# Tuning a nanobody against RPABC3

The target is RPABC3, a shared subunit of DNA-directed RNA polymerases I, II and III.

Target sequence: MSHHNLFEDVFEVLEVDPDGKKFDKVSRLYCRSENYDMELQLDVNSDLFTSGPASKFSLVLARTLNLDGSIDDANYYSYAVNDKPTLADKYEYVMFGKVFKFNTPEGHSSQHSLEAYVSFGGLLMSLKGEPRNLQSLDLDQRVYLLMRAV

Starting nanobody, numbered sequentially: QVQLVESGGGSVQAGGSLRLSCVASGDTSRIRIFGWFRQAPGKEREGVAALVSGFGSTYYADSVKGRFTVSLDNAKNTVYLQMNSLKPEDTALYYCAARRPVPGETDPFALYKYWGQGTQVTVSA

Structure prediction before any mutation:
Amino acid sequence: MSHHNLFEDVFEVLEVDPDGKKFDKVSRLYCRSENYDMELQLDVNSDLFTSGPASKFSLVLARTLNLDGSIDDANYYSYAVNDKPTLADKYEYVMFGKVFKFNTPEGHSSQHSLEAYVSFGGLLMSLKGEPRNLQSLDLDQRVYLLMRAV
Amino acid sequence: QVQLVESGGGSVQAGGSLRLSCVASGDTSRIRIFGWFRQAPGKEREGVAALVSGFGSTYYADSVKGRFTVSLDNAKNTVYLQMNSLKPEDTALYYCAARRPVPGETDPFALYKYWGQGTQVTVSA
């Protein structure tokens, strides 16, 4: 199961909406990782996710919710109506999206820093750090974001 | 596989308070989101409050915001709804409900699978 995850780390929230909210029901988090010296910027649905500075959470990016690691094109909506156990059952906040961009952050070479962007139906994620920590992500790849409190 | 049993309903005068309880039993290991709903005679059932376990995030319908508080006691698998400053408009059958996380679902009151039988709350003028 863990070998099928594309990324896994624990993040600490540093700031929430430091520039004010742009949209009702959306909060932007700025976080720092414990394990990979990663920086995370993440939009969340504030109706379902509330967190403040110093809070920590586990974050997983996964290719599939199937516990055996198999990849299928099953409509995620079917998980709501079926009673099949999935990886989502172990988490508290789950989104589905797509990797749409990689960029070299300003002031860094591509050898030392890479920024991956994921869109979850319009909610933005930016994950920045050393390229080796992002090597499992590919452009246009569909991913599940899974988060739980720690 | 999850059973929800509500209690704590009753009659109260306007301005009063009640605390509803909902005990969850069975295979609760996959439940992350709890909700309270209510249905008044002749009206559709509506969401009142929701809580995400772990993070503790809460959401309230505008009609109850500031008056109602949802909380969870993990040790007892019990969800509470503290209802203060009650109004006659709060008269309804109140249901506890629970669901699993669903990827991409943004509505705190959508896709609840497990439901209790309800407890009556009556608020007299």
């Amino acid at each position: 199961m863990s070998h099928h995850n594309l990324f896994e780390d624990v993040f600490e929230v540093l700031e929430v909406d430091p520039d004010g909210k742009k949209f009702d029901k959306v909060s932007r988090l700025y976080c720092r990782s414990e394990n990979y010296d990663m920086e995370l910027q993440l939009d969340v649905n504030s109706d379902l996710f509330t967190s403040g500075p110093a809070s920590k959470f586990s974050l997983v990016l996964a290719r599939t919710l199937n516990l055996d690691g198999s990849i299928d094109d099953a409509n995620y909506y079917s998980y709501a109506v079926n009673d099949k156990p999935t990886l989502a059952d172990k988490y508290e906040y789950v989104m589905f999206g797509k990797v749409f961009k990689f960029n070299t952050p300003e002031g860094h070479s591509s050898q030392h820093s890479l920024e991956a962007y994921v869109s979850f139906g319009g909610l933005l994620m930016s994950l920045k750090g050393e390229p080796r920590n992002l090597q499992s992500l590919d452009l246009d790849q569909r991913v599940y974001l899974l988060m739980r409190a720690v | 596989q999850v059973q929800l049993v509500e209690s704590g309903g009753g009659s109260v005068q306007a301005g009063g308070s009640l605390r509803l309880s909902c005990v969850a039993s069975g295979d609760t290991s996959r439940i992350r989101i709890f909700g309270w709903f209510r249905q008044a005679p002749g009206k559709e059932r509506e969401g009142v409050a929701a809580l995400v376990s772990g993070f503790g995030s809460t959401y309230y319908a505008d009609s109850v915001k500031g008056r109602f508080t949802v909380s969870l006691d993990n040790a007892k698998n019990t969800v509470y709804l503290q209802m203060n400053s009650l109004k006659p408009e709060d008269t309804a059958l109140y249901y506890c409900a629970a669901r699993r996380p669903v990827p991409g679902e943004t509505d705190p009151f959508a896709l609840y699978k497990y439901w209790g039988q309800g407890t009556q709350v009556t608020v007299s003028a």

Every structure and binding verdict here comes from computation, not experiment.

## The acidic patch and the CDR2 surface

R30F+R100G removes two binder arginines. Arg30 in CDR1 salt-bridges target Asp83 and Asp89, while Arg100 in CDR3 pairs with Asp89 and hydrogen-bonds the target backbone at Tyr79, Asn82 and Lys84. My read of the prediction: probably a large loss in affinity. No reliable complex emerges, plausibly because neither replacement can complement the aspartates.

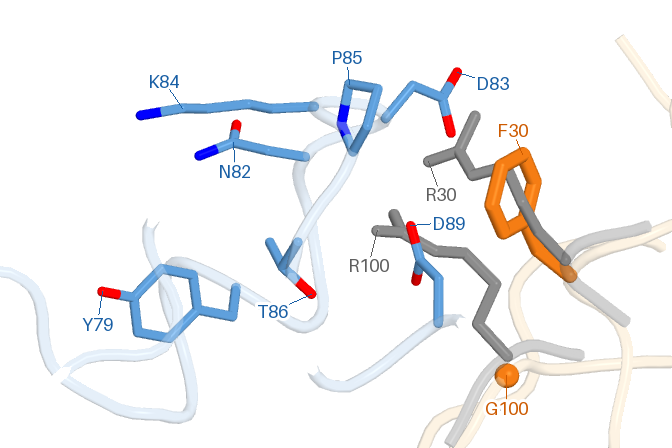
R30F+R100G near target Asp83 and Asp89, with old side chains gray, new ones orange and target residues blue. These views use one predicted model apiece and draw its polar contacts as dashes; a bond that most other predictions lack is treated as absent in the text.

S57T+V102I enlarges two side chains of the starting design. Ser57 touches target Phe49 and bonds to the backbone of Leu48 and Thr50; Val102 rests on target Ala80. Predicted affinity class: improved. Thr57 lies against target residues 48–50, bonding to both backbone and side chain of Thr50, and Ile102 also reaches target Tyr76. Either added carbon may fill spare room. This variant becomes the incumbent, the design that later swaps build on.

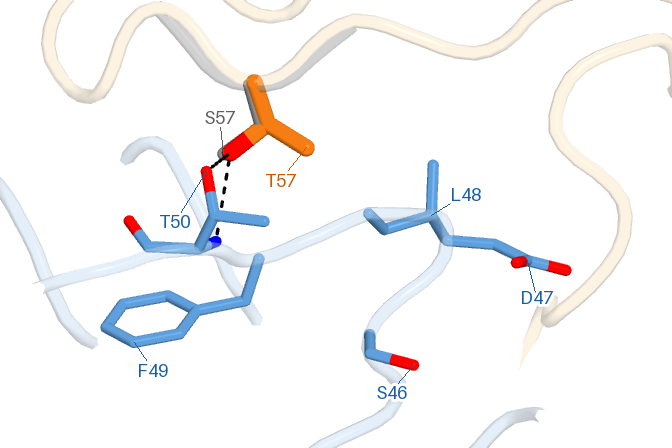
S57T beside target Leu48, Phe49 and Thr50.

T57F+R100L replaces that threonine, with its bonds to target Thr50, and the arginine paired with target Asp89. Against the incumbent, it is predicted to be far weaker. The binder cannot be placed with confidence; I suspect hydrophobic groups suit these hydrogen-bonding sites poorly.

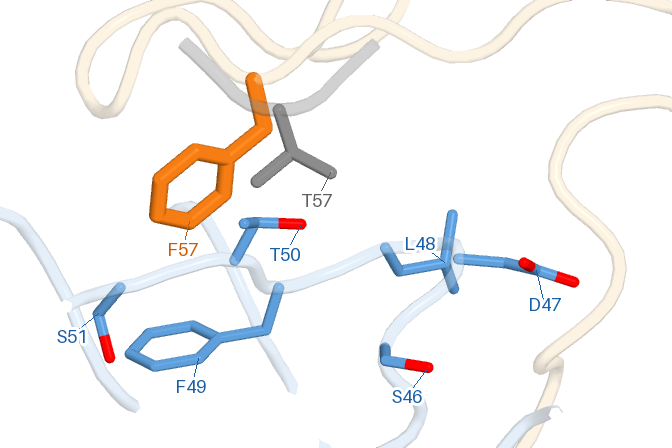
T57F beside target Leu48, Phe49 and Thr50.

In I33V+F55L, Ile33 has no stable target contact, whereas Phe55 nestles among target Phe49, Phe57, Glu92, Met147, Arg148 and Ala149. So, variant versus incumbent: the variant is expected to bind much more weakly. Val33 stays out of contact, and Leu55 keeps only target Phe49, Glu92 and Ala149. Lost packing could matter, but so could an internal effect of Val33.

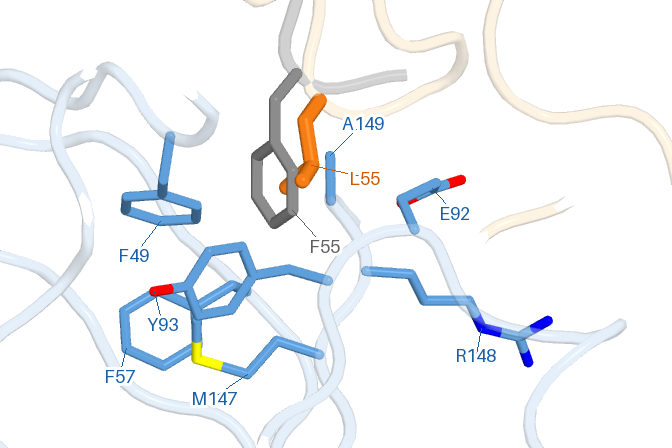
F55L among target Phe49, Phe57, Glu92 and Met147.

L111Y+K113Q changes a leucine lying on target Tyr76 and Ala80 and a lysine paired with target Asp83. The model suggests this leaves affinity about where it was. Tyr111 meets target Tyr77, and Gln113 bonds to the backbone of Ala80. It looks like an even trade, and neither swap is kept.

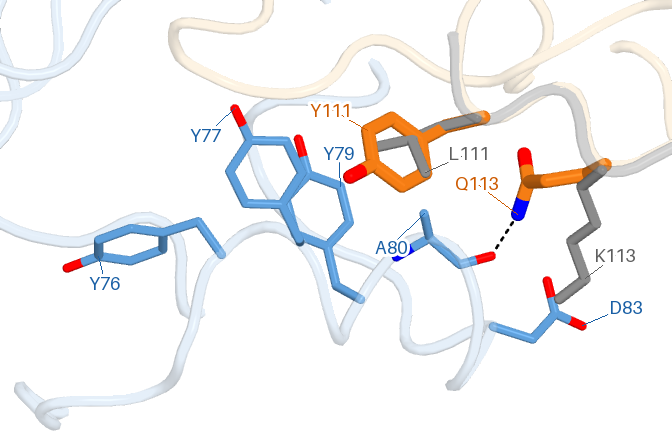
L111Y+K113Q near target Tyr76, Tyr77, Ala80 and Asp83.

R32K+G54F alters Arg32, which bonds to the backbone of target Asp89 and leans on Tyr91 and Glu92, and Gly54, which grazes target Glu92 and Ala149. I read the prediction as a probable steep drop in affinity. Phe54 engages target Glu92, but Lys32 lacks the backbone bond and binder Phe55 loses target Phe57. Lysine may be too short, or the new ring may disturb CDR2.

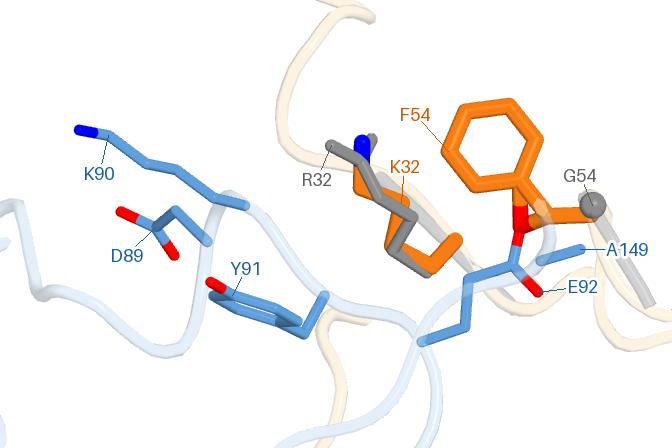
R32K+G54F near target Asp89, Tyr91 and Glu92.

R30Y+V52Y puts tyrosines in place of Arg30, paired with target Asp89, and Val52, which touches target Leu48 and Glu92. Computed affinity class: severely compromised. There is no dependable structure to inspect, so lost charge and crowding are only guesses.

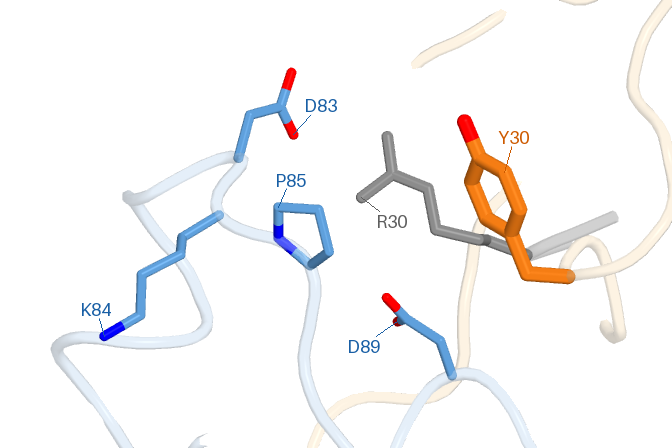
R30Y near target Asp83 and Asp89.

F55Y+I102R adds a hydroxyl to the ring beside target Phe49 and Met147, and a charge where isoleucine meets target Tyr76 and Ala80. Modelled binding versus the incumbent: far weaker. Tyr55 bonds to the backbone of target Arg148 but loses Met147, while Arg102 keeps only target Ala80. Either site may prefer a nonpolar partner.

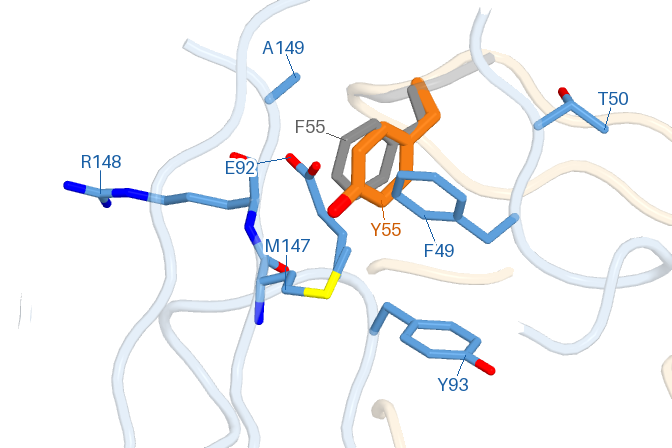
F55Y among target Phe49, Glu92, Met147 and Arg148.

## The CDR3 tip and the interface margins

G104M+K113Q changes Gly104, which only brushes target Tyr76, Val94 and Met95, and the lysine bridging to target Asp83. So, compared with the incumbent, this variant is predicted to bind tighter. Met104 settles against target Tyr76, Met95, Phe96 and Phe120, and Gln113 again bonds to the backbone of target Ala80. A flexible, greasy side chain plausibly suits that hydrophobic cluster, though it is not tested alone. Both swaps carry forward.

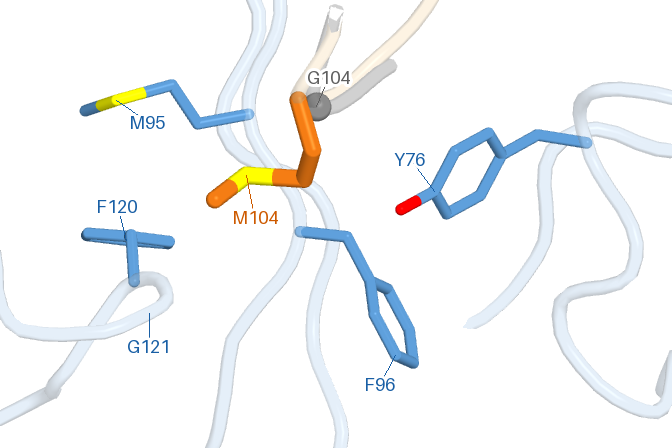
G104M among target Tyr76, Met95, Phe96 and Phe120.

F55Q+P101L replaces the ring between target Phe49 and Met147, plus a proline that skims target Ala88, Tyr91 and Val94. The model puts affinity much lower than before. Leu101 gains packing on target residues 92–94, but Gln55 moves to target residues 48–50 and binder Arg32 changes backbone partners. The binder seems to shift, perhaps for want of a hydrophobic anchor at 55.

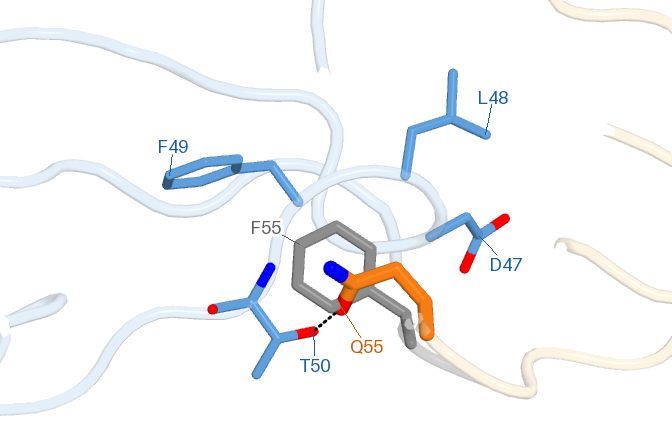
F55Q near target Leu48, Phe49 and Thr50, with the old binder laid onto the new pose.

In P108S+L111F, Pro108 rests on target Asp47 and Leu48, and Leu111 now sits on target Tyr77. My read of the model: probably a loss in affinity. Ser108 hydrogen-bonds target Asn45 and Asp47 but gives up Leu48, while Phe111 touches target Tyr77 and Ala80. Binder Arg100 also loses its bridge to target Asp83. The new bonds may not repay those losses or proline's rigidity.

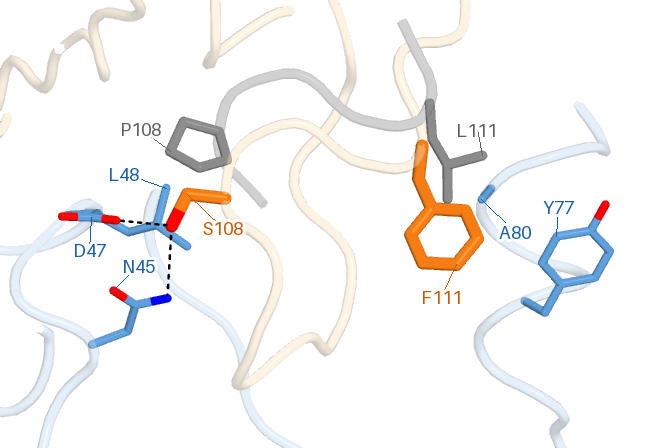
P108S+L111F near target Asn45, Asp47, Leu48 and Tyr77.

S53N+Y114K swaps a serine in glancing contact with target Glu92 and a tyrosine hydrogen-bonded to target Asp83. Predicted affinity class: essentially unaltered. Asn53 remains marginal and Lys114 finds no lasting partner, suggesting the tyrosine's bond is dispensable. The incumbent stays.

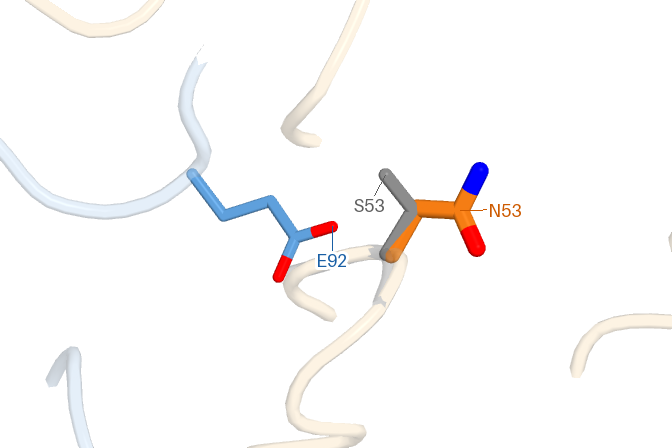
S53N beside target Glu92.

F55L+R99K revisits the ring beside target Phe49 and Met147, along with an arginine that hardly reaches target Leu48. Computed binding versus the incumbent: roughly equivalent, so neither swap is kept. Lys99 makes no steady contact. Leu55 again covers less surface than phenylalanine, but now its backbone bonds to target Glu92. Leucine can apparently serve here, so the I33V+F55L result may reflect Val33 or the earlier background.

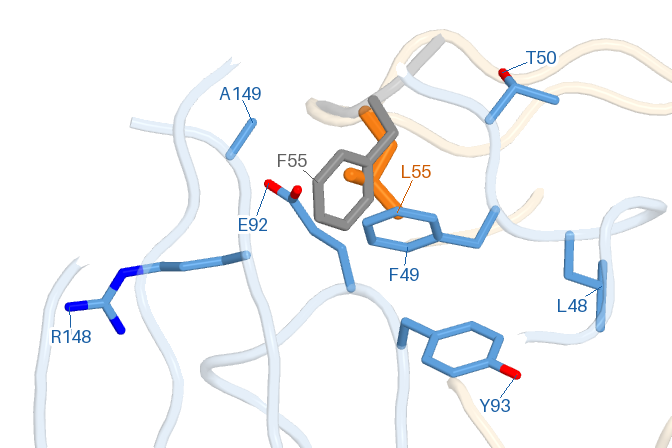
F55L among target Phe49, Glu92 and Ala149.

## The surfaces around target Asp89 and Tyr76

R32Y+R100W makes two arginines aromatic. Arg32 bonds to the target backbone at Asp89 and Tyr91, and Arg100 bridges target Asp83 and Asp89. So, next to the incumbent, the variant is predicted to bind far more weakly. No convincing arrangement is found, consistent with this patch needing positive hydrogen-bond donors.

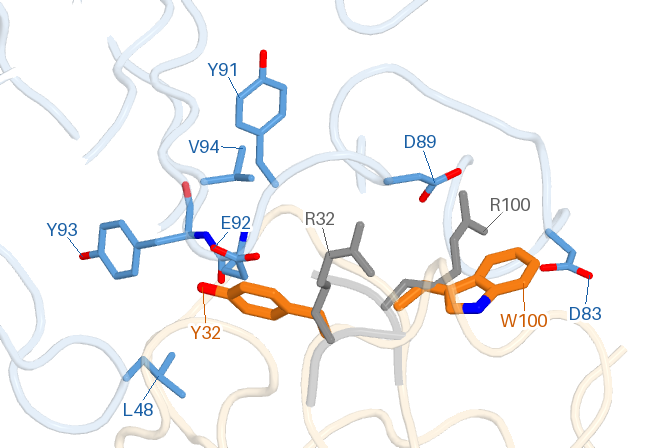
R32Y+R100W laid onto the earlier design's pose, near target Asp83, Asp89 and Glu92.

Y59D+P103I changes Tyr59, lying on target Asp47, and Pro103, tucked against target Tyr76, Val94 and Tyr144. The model suggests affinity ends up far lower. It offers no trustworthy pose, but Asp59 might repel target Asp47, and losing proline could loosen CDR3.

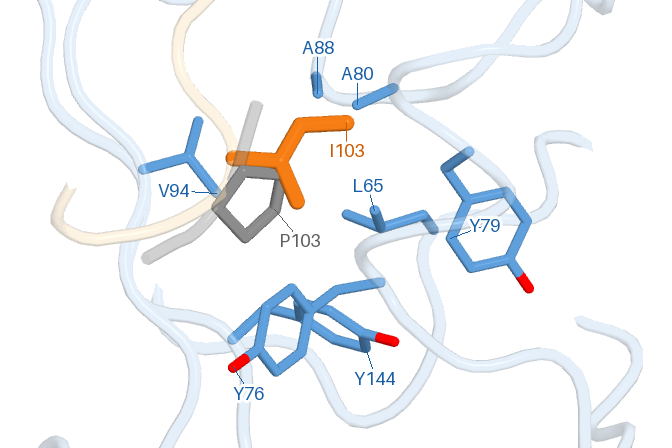
P103I among target Tyr76, Val94 and Tyr144.

I31S+L111Y replaces an isoleucine with no persistent target contact and the leucine on target Tyr77. Here I read the prediction as a probable gain in affinity. Ser31 remains out of contact and Tyr111 keeps the same partner, so direct contacts don't explain it. The effect may be indirect, since binder Arg32 gains a salt bridge to target Glu92 and binder Thr106 now presses against target Asn45. This is the new incumbent.

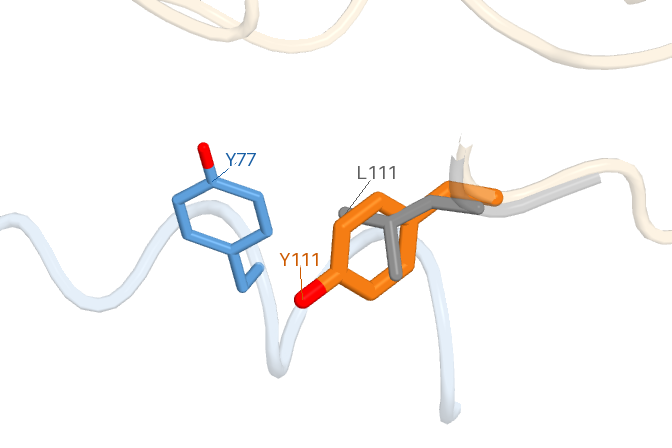
L111Y beside target Tyr77.

P103I+Y111N replaces the proline against target Tyr76, Val94, Met95 and Tyr144, and the new tyrosine on target Tyr77. Expected affinity class: badly compromised. Ile103 trades target Tyr144 for Leu65, Asn111 disengages, and binder Ile102 also loses target Tyr77. A reshaped loop, an uncovered Tyr77 or both could be responsible.

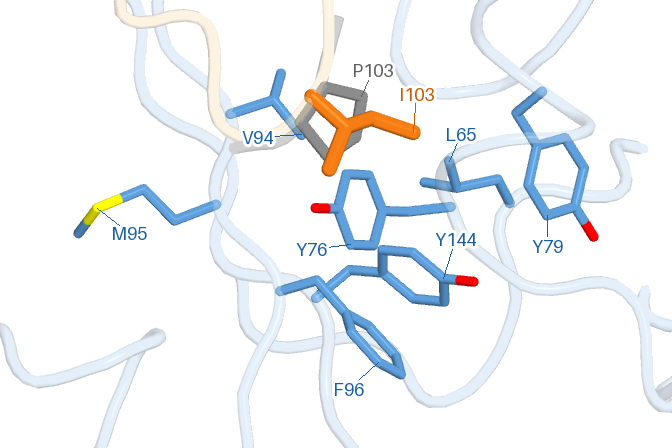
P103I among target Leu65, Tyr76, Val94 and Tyr144.

R100L+P108I changes the arginine bridging target Asp83 and Asp89 and the proline on target Asp47 and Leu48. Predicted binding against the incumbent: far weaker. Leu100 merely touches target Asp89, with no salt bridges or backbone bonds, and Ile108 retains only target Leu48. Every variant lacking Arg100 fares very poorly, which implicates its polar network, although each carries a second swap.

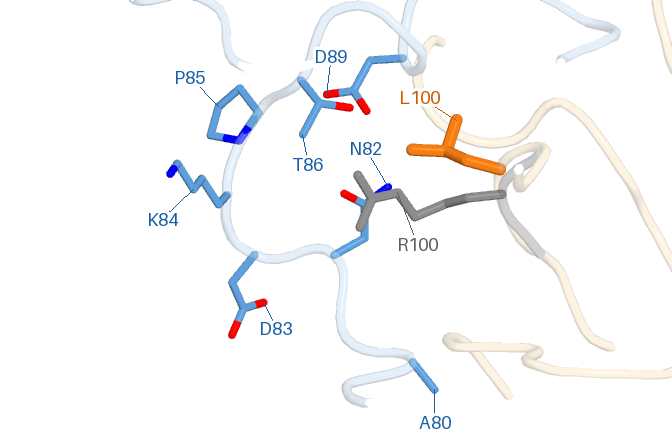
R100L near target Asp83, Lys84 and Asp89.

## The whole interface

The best design carries I31S+S57T+V102I+G104M+L111Y+K113Q and is predicted to bind far better than the start, in a confidently modelled complex.

Final sequence: QVQLVESGGGSVQAGGSLRLSCVASGDTSRSRIFGWFRQAPGKEREGVAALVSGFGTTYYADSVKGRFTVSLDNAKNTVYLQMNSLKPEDTALYYCAARRPIPMETDPFAYYQYWGQGTQVTVSA

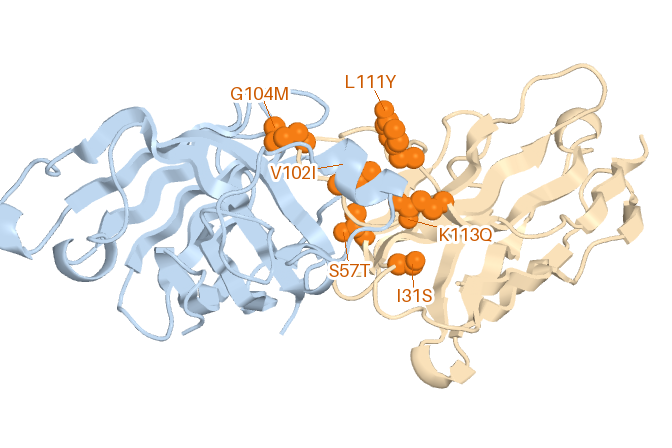
The final complex, with the target pale blue, the binder pale orange and side chains that differ from the start as orange spheres.

The predictions favor arginines at binder positions 30, 32 and 100, facing target Asp83, Asp89, Glu92 and nearby backbone. Along CDR3 they favor hydrophobic coverage: Ile102, Pro103 and Met104 on the target surface spanning Tyr76, Val94, Met95, Phe96 and Phe120, Tyr111 on target Tyr77, and Pro108 on target Asp47 and Leu48. In CDR2 they favor compact Val52, a small hydrogen-bonding residue such as Thr57, and a nonpolar side chain at 55, where leucine can sometimes replace phenylalanine.

Because the swaps come in pairs, individual preferences remain inferences. Still, the predictions argue against removing those arginines, replacing Pro103 or Pro108, putting polar groups at 55 or 102, adding bulky rings at 52, 54 or 57, or placing an acid at 59 opposite target Asp47.